# Mutating a nanobody against a DUF7793 domain-containing protein

Target, a DUF7793 domain-containing protein from Flavobacteriaceae: MKKSFENSYATYSLVNNILCVSYKKGQLITLPAAKKIVSDRLRLQDHISLPVLCNISDFQYANYAARNYLAHTGSLLTQAVAIVCADIEQQSMSTYFIDVCVPSVPTRVFLDEPSAFQFLHNYKKVRL

Starting nanobody, numbered sequentially along the chain: QVKLQQSGGGLVQPGGSLRLSCAASESIFSFDAMGWYRQAPGNQRELVATIVGKDKTLYADSVKGRFTISRDNAKNTVYLQMNNLEPGDTAVYYCNLEERLGGGRSREYWGQGTQVTVSS

The two are predicted to dock like this:
Amino acid sequence: MKKSFENSYATYSLVNNILCVSYKKGQLITLPAAKKIVSDRLRLQDHISLPVLCNISDFQYANYAARNYLAHTGSLLTQAVAIVCADIEQQSMSTYFIDVCVPSVPTRVFLDEPSAFQFLHNYKKVRL
Amino acid sequence: QVKLQQSGGGLVQPGGSLRLSCAASESIFSFDAMGWYRQAPGNQRELVATIVGKDKTLYADSVKGRFTISRDNAKNTVYLQMNNLEPGDTAVYYCNLEERLGGGRSREYWGQGTQVTVSS
């Protein structure tokens, strides 16, 4: 199994059994793009559920249809999600996203990767 | 509740220009995103330009450098200036506004559509 993968929208890497997804700059994310992002993640996971770190530092925009898709189908095979933001504006937007979409798995927003990895580490050890 | 009235389409030769307008029945100052989509027959509707938040404008690669989105808050109107039009730009164009409803929810409003045809 490859430890990394890339498509037009994102890069994917597996770091200590945490799946890291980093969104690329300059993309307008609509429903077809959201579907590709999720389908490539699921293919890389090969039926294995993992904690996921989503780095949105370079993220520009997703319309409502895409955001809704990512919040629901985008949670498949995730044990928990950490969203890493570049700034307080992205943090505020991500917090509102969680409030609206009510992701089906534990989801938290962070301003740095070390804090995000610490949160996700708790989900690597316990399966219920 | 919010009504969107579009105008400004039509038939134009390749290389020509058109300006589309989308007038809202209420203030547009507080909307999260204001954008233009287009749909050609047999294709999915695609986002071509959007204003996000206060001032961030974003464009699809196929229209960058040729299209300019703007707004006039005093007239509650969003514009799409289309320059150097190509036959591939032929489509029905729709304006879209996203209204934040609180608690992170959004409501979308769509204009009625306006035809743009680019042919020699």

All structures here were modeled, and every statement about binding is a prediction drawn from those models, not a measurement.

## Trial 1: Arg105Trp

Arg105Trp, in CDR3, was predicted to diminish binding. The arginine had only grazed target Val100, and with tryptophan the nanobody could not be placed reliably on the target. A bulky ring may have suited the loop less than a flexible, charged side chain, but so faint a contact did not explain the result. The starting design remained the parent.

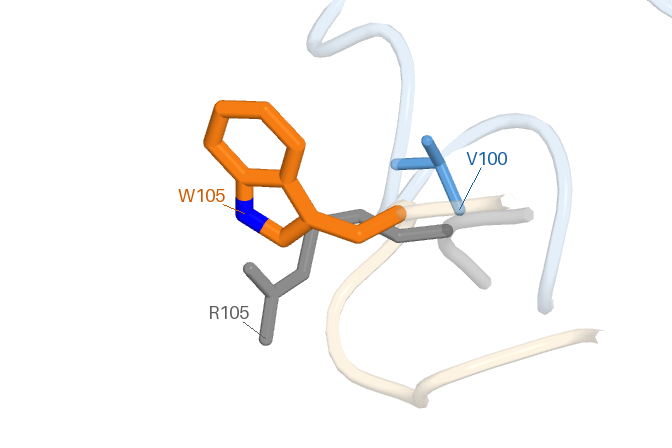
Arg105Trp near target Val100, with the variant overlaid on the parent's pose, the old side chain in gray, the new one in orange and the target in blue. Throughout, dashed lines are the polar contacts of just the one model drawn; only those that persist from model to model count as bonds in the text.

## Trial 2: Leu58Ser

The CDR2 mutation Leu58Ser ranked worse and was dropped. Leucine had rested against target Leu28 and Tyr61, whereas the serine variant had no dependable pose. A small polar side chain probably left this hydrophobic patch poorly covered.

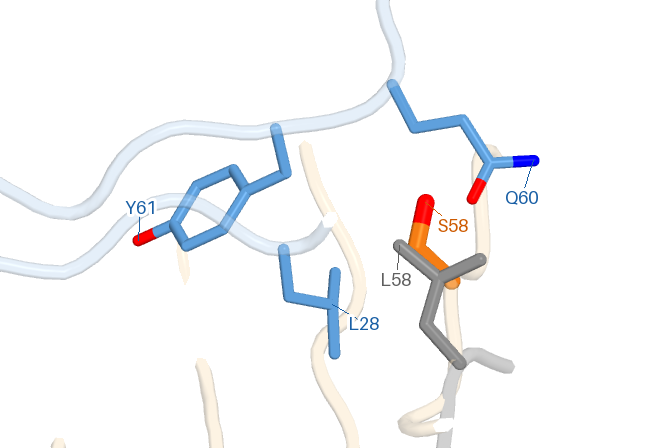
Leu58Ser beside target Leu28, Gln60 and Tyr61.

## Trial 3: Leu58Phe

Leu58Phe was predicted to boost binding greatly. Phenylalanine kept the contacts with target Leu28 and Tyr61 and also reached Gln60. Nearby, the backbone of binder Tyr59 gained a hydrogen bond to target Gln60, while binder Asp61 met target Lys25 and formed a backbone-to-backbone hydrogen bond with Gly26. Binder Glu98 lost its salt bridge to target Arg67.

Taken with the serine result, this suggested that position 58 needed a large nonpolar surface. The variant became the parent.

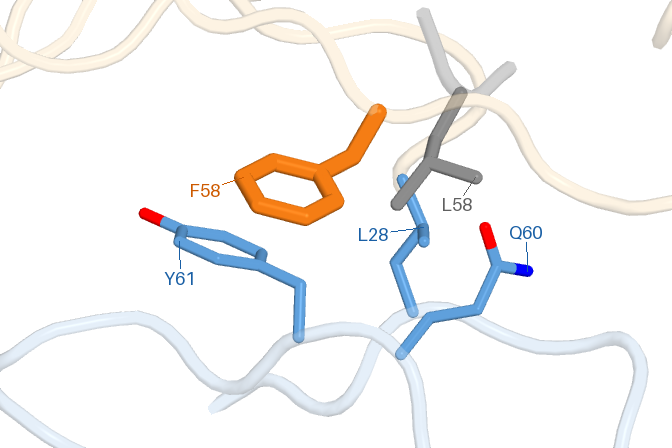
Leu58Phe with target Leu28, Gln60 and Tyr61.

## Trial 4: Gly103Pro

Gly103Pro, in CDR3, left the ranking about the same. Glycine had made no lasting contact, and proline merely brushed target Tyr64 and Val100, while binder Asp61 lost touch with target Lys25. The loop seemed to tolerate a stiffer residue here without profiting from it, and the parent was kept.

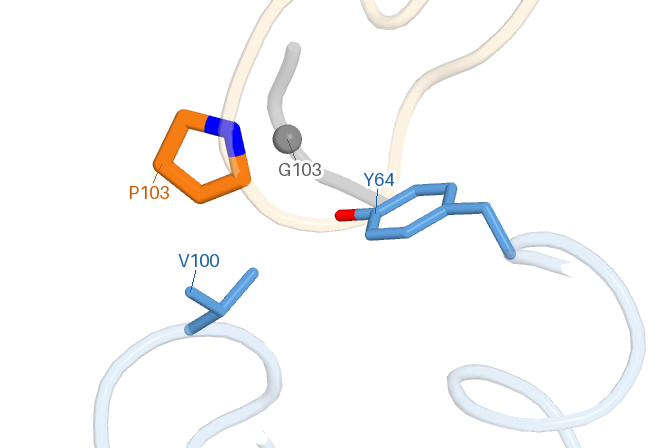
Gly103Pro near target Tyr64 and Val100.

## Trial 5: Glu98His

Glu98His was expected to hurt badly. In the parent, this CDR3 glutamate lay against target Asn63 and Tyr64 and hydrogen-bonded to the Tyr64 backbone. With histidine, the model found no convincing arrangement of the complex. The shorter, mostly neutral ring probably could not replace a carboxylate as the acceptor at this spot. Glutamate stayed.

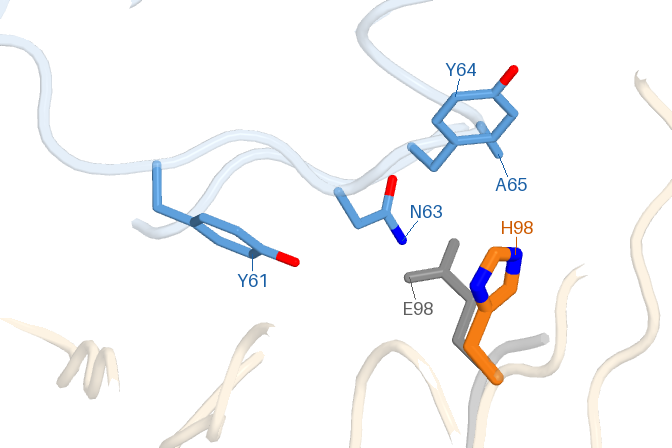
Glu98His, overlaid on the parent's pose, with target Tyr61, Asn63, Tyr64 and Ala65.

## Trial 6: Arg100Leu

With Arg100Leu, also in CDR3, the design ranked far worse. Arginine had leaned on target Tyr64, although its positive charge sat close to that of target Arg67. Leucine removed that charge, yet the variant's pose was uncertain. Relieving the likely repulsion was apparently not enough, and the mutation was discarded.

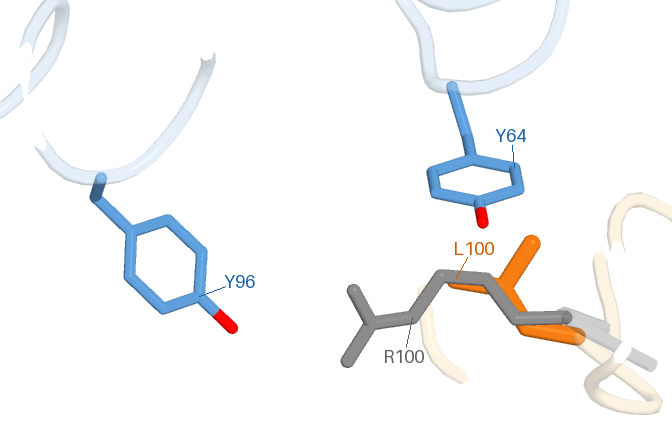
Arg100Leu, overlaid on the parent's pose, with target Tyr64 and Tyr96.

## Trial 7: Gly104His

Gly104His was predicted to be harmless, though no real help. The backbone of this CDR3 glycine had hydrogen-bonded to target Tyr64 and Asn68. Histidine kept the bond to Asn68, lost the one to Tyr64 and settled against target His72 and Cys101. The new packing may have just offset the lost bond, and the parent did not change.

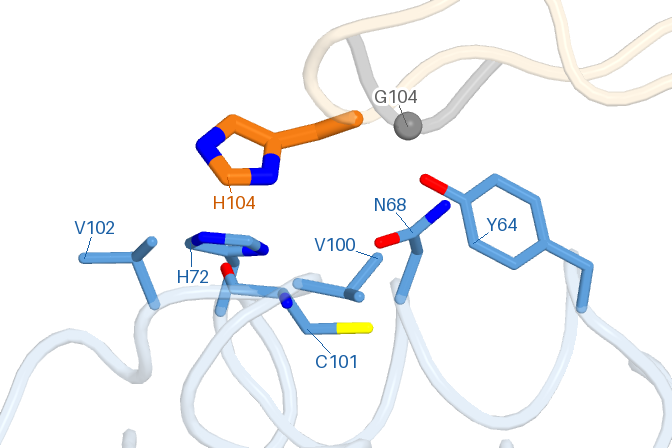
Gly104His among target Tyr64, Asn68, His72, Val100, Cys101 and Val102.

## Trial 8: Arg100Pro

Arg100Pro was expected to help. Proline preserved the contact with target Tyr64 without putting a positive charge near Arg67. The backbone of binder Phe31 gained a hydrogen bond to target Tyr64, while binder Asp61 left target Lys25 and binder Gly104 lost its bond to target Asn68.

Leucine had also removed the charge and fared much worse, so neutrality alone could not be the reason. Proline's compact ring and restricted backbone may have held CDR3 in a suitable shape. This variant became the parent.

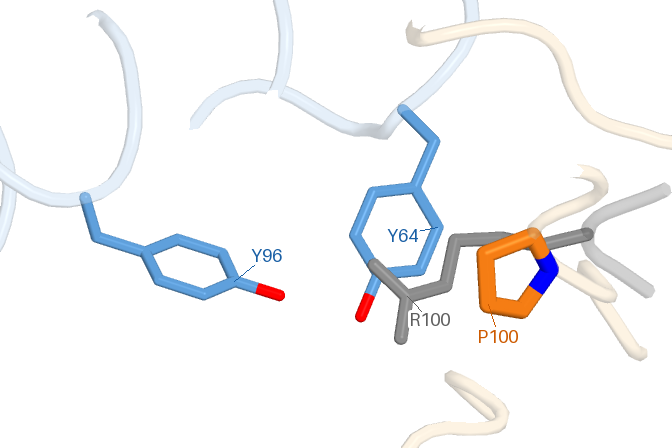
Arg100Pro beside target Tyr64 and Tyr96.

## Trial 9: Asp32Tyr

The CDR1 mutation Asp32Tyr ranked better and was carried forward. Aspartate had no consistent partner, whereas tyrosine lay against Tyr96 on a target helix, and the nanobody shifted its pose. Binder Lys56 now met target Glu89, binder Phe58 reached target Met93, and binder Glu98 regained its salt bridge to target Arg67.

In exchange, the backbone hydrogen bonds from binder Phe31 to target Tyr64 and from binder Tyr59 to target Gln60 were lost, as was the contact of framework Tyr37 with target Thr30. The gain plausibly came from the new aromatic pairing together with the repositioning.

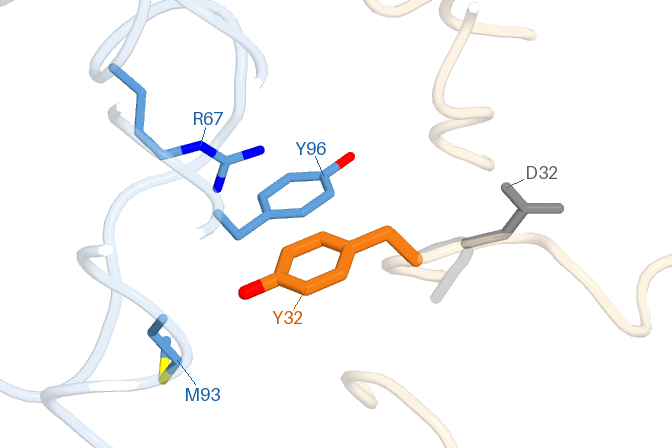
Asp32Tyr with target Arg67, Met93 and Tyr96, the earlier binder overlaid on the new pose.

## Trial 10: Val52Pro

Val52Pro, in CDR2, was predicted to diminish binding sharply. Both residues touched target Tyr61, but the pose moved. Binder Tyr32 came off target Tyr96, and binder Glu98 gave up its salt bridge to target Arg67 and its hydrogen bond to Tyr96.

Glu98 returned to target Asn63 and the Tyr64 backbone, and binder Tyr59 recovered its bond to target Gln60, but these evidently did not compensate. Proline may have distorted CDR2 enough to alter the whole approach. Valine was retained.

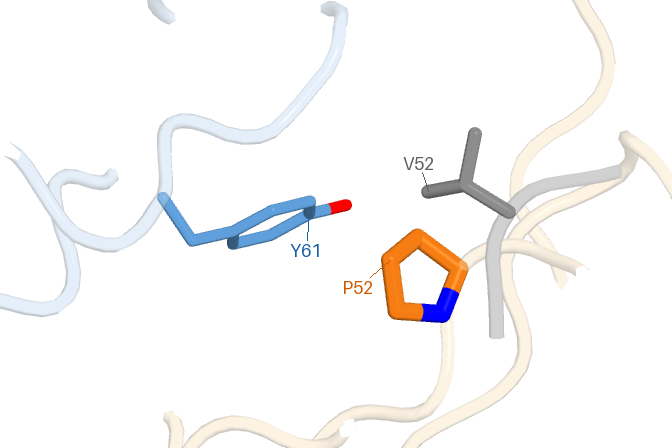
Val52Pro against target Tyr61.

## Trial 11: Ser106Gly

Ser106Gly was expected to hurt. This CDR3 serine had touched target Tyr64 and hydrogen-bonded to Tyr96, while glycine kept no stable contact. Binder Phe58 also parted from target Met93, and binder Pro100 from target Tyr96. Removing the side chain probably cost packing and loosened the loop. The parent stood.

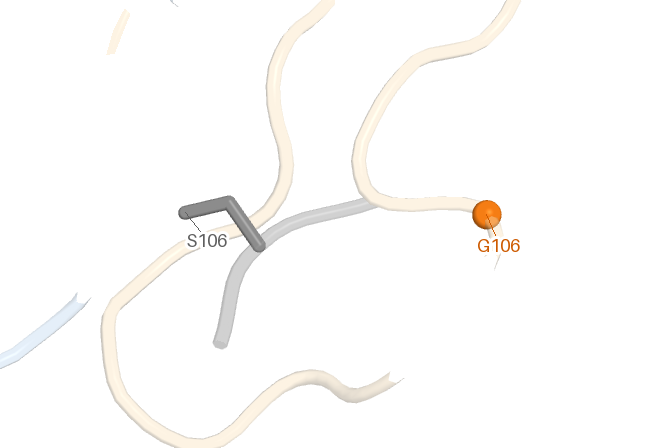
Ser106Gly, with the earlier binder overlaid on the new pose and no target residue near enough to draw.

## Trial 12: Glu108Val

Glu108Val, in CDR3, ranked worse and was not kept. Glutamate and valine both sat against target Tyr64, so the contacts offered no explanation. The longer side chain or its negative charge may have mattered.

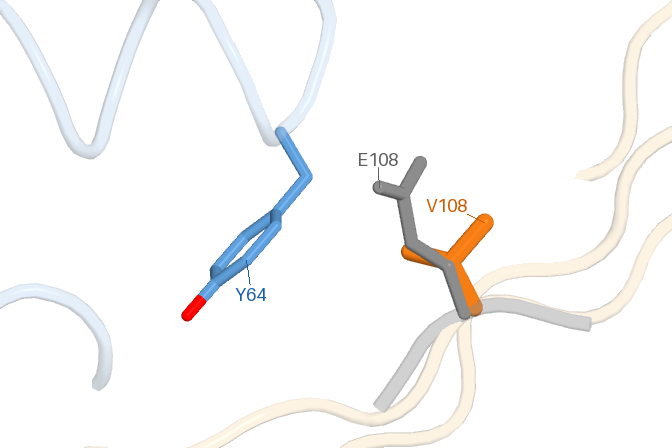
Glu108Val next to target Tyr64.

## Trial 13: Tyr32Phe

Tyr32Phe was predicted to be very harmful. Phenylalanine still met target Tyr96 and added a contact with Phe97. However, binder Glu98 lost its hydrogen bond to target Tyr96, binder Pro100 lost contact with that same ring, and binder Phe58 left target Met93.

No hydrogen bond to the target had been seen for the Tyr32 hydroxyl, so its role may have been indirect, perhaps orienting the ring so that other contacts could form. Tyrosine stayed.

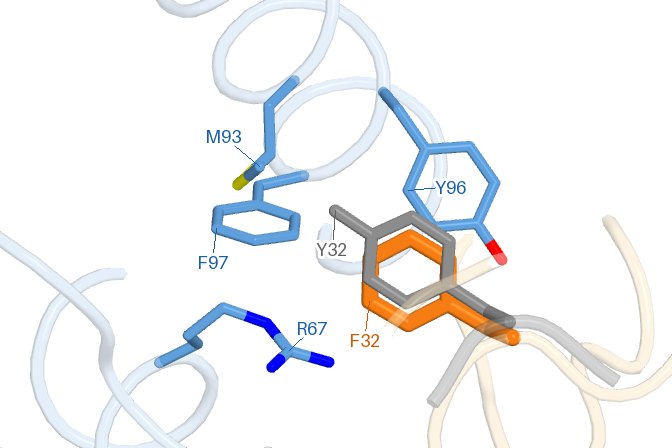
Tyr32Phe with target Arg67, Met93, Tyr96 and Phe97.

## Trial 14: Tyr59Phe

For Tyr59Phe, in CDR2, predicted binding was essentially unchanged. Either residue only skimmed target Leu28 and Gln60, so this hydroxyl seemed dispensable at the edge of the interface. The parent was retained.

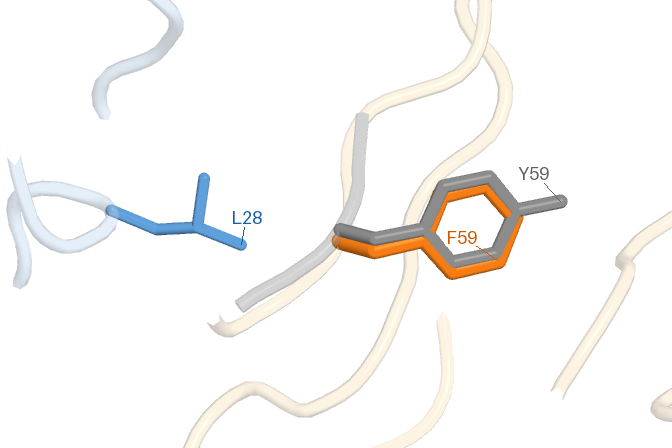
Tyr59Phe near target Leu28.

## Trial 15: Ser106Ala

Ser106Ala was predicted to boost binding and was adopted. Alanine kept the contact with target Tyr64 but could not make serine's hydrogen bond to Tyr96. Since glycine had ranked worse than serine, the useful feature was probably a small side chain against the ring. A methyl group may have suited these aromatic surroundings better than a hydroxyl, which is costly to bury.

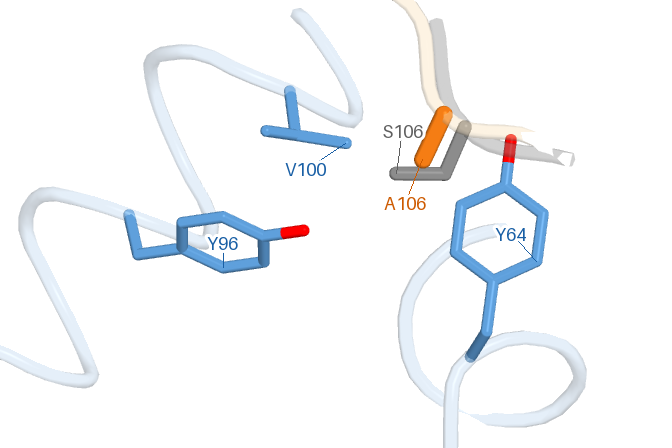
Ser106Ala with target Tyr64, Tyr96 and Val100.

## The final design

The best design carried Asp32Tyr/Leu58Phe/Arg100Pro/Ser106Ala. It ranked far better than the start, and its interface was modeled with confidence.

Final sequence: QVKLQQSGGGLVQPGGSLRLSCAASESIFSFYAMGWYRQAPGNQRELVATIVGKDKTFYADSVKGRFTISRDNAKNTVYLQMNNLEPGDTAVYYCNLEEPLGGGRAREYWGQGTQVTVSS

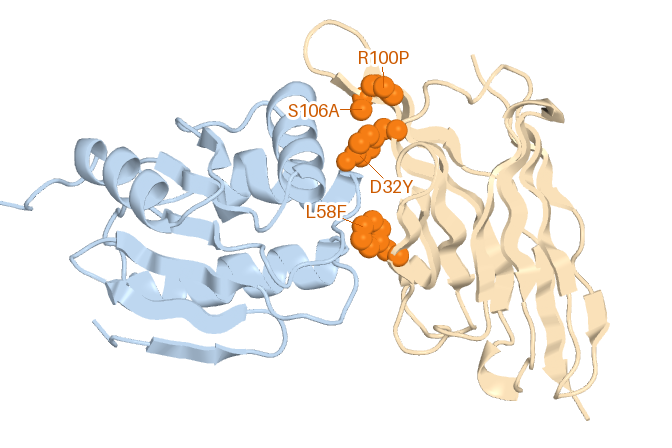
The final complex, with the target in pale blue, the binder in pale orange and the mutated side chains as orange spheres.

## What this target wants from a binder

The predictions favored covering the target's Tyr61, Tyr64 and Tyr96. Around target Tyr61, the final binder used framework Leu47 and CDR2 Thr50, Val52 and Phe58. Leu47 also covered target Leu28 and Thr30, and framework Tyr37 hydrogen-bonded to target Asn63. Binder position 58 did best with a large aromatic ring, which also reached target Gln60 and Met93.

At the helical target residues Tyr64 and Tyr96, the models preferred a binder with tyrosine at 32, proline at 100, a small nonpolar alanine at 106 and glutamate at 108. Binder Glu98 tied this region together, touching both rings, hydrogen-bonding to target Tyr96 and pairing with target Arg67.

In the binder, the predictions argued against serine at 58, proline at 52, histidine at 98, leucine at 100, tryptophan at 105, glycine at 106, valine at 108 and phenylalanine in place of Tyr32. The mutations tried at 59, 103 and 104 made little difference. Added hydrophobicity was not favored in itself, and it appeared to pay only where the side chain fitted and left the contacts at these tyrosines well supported.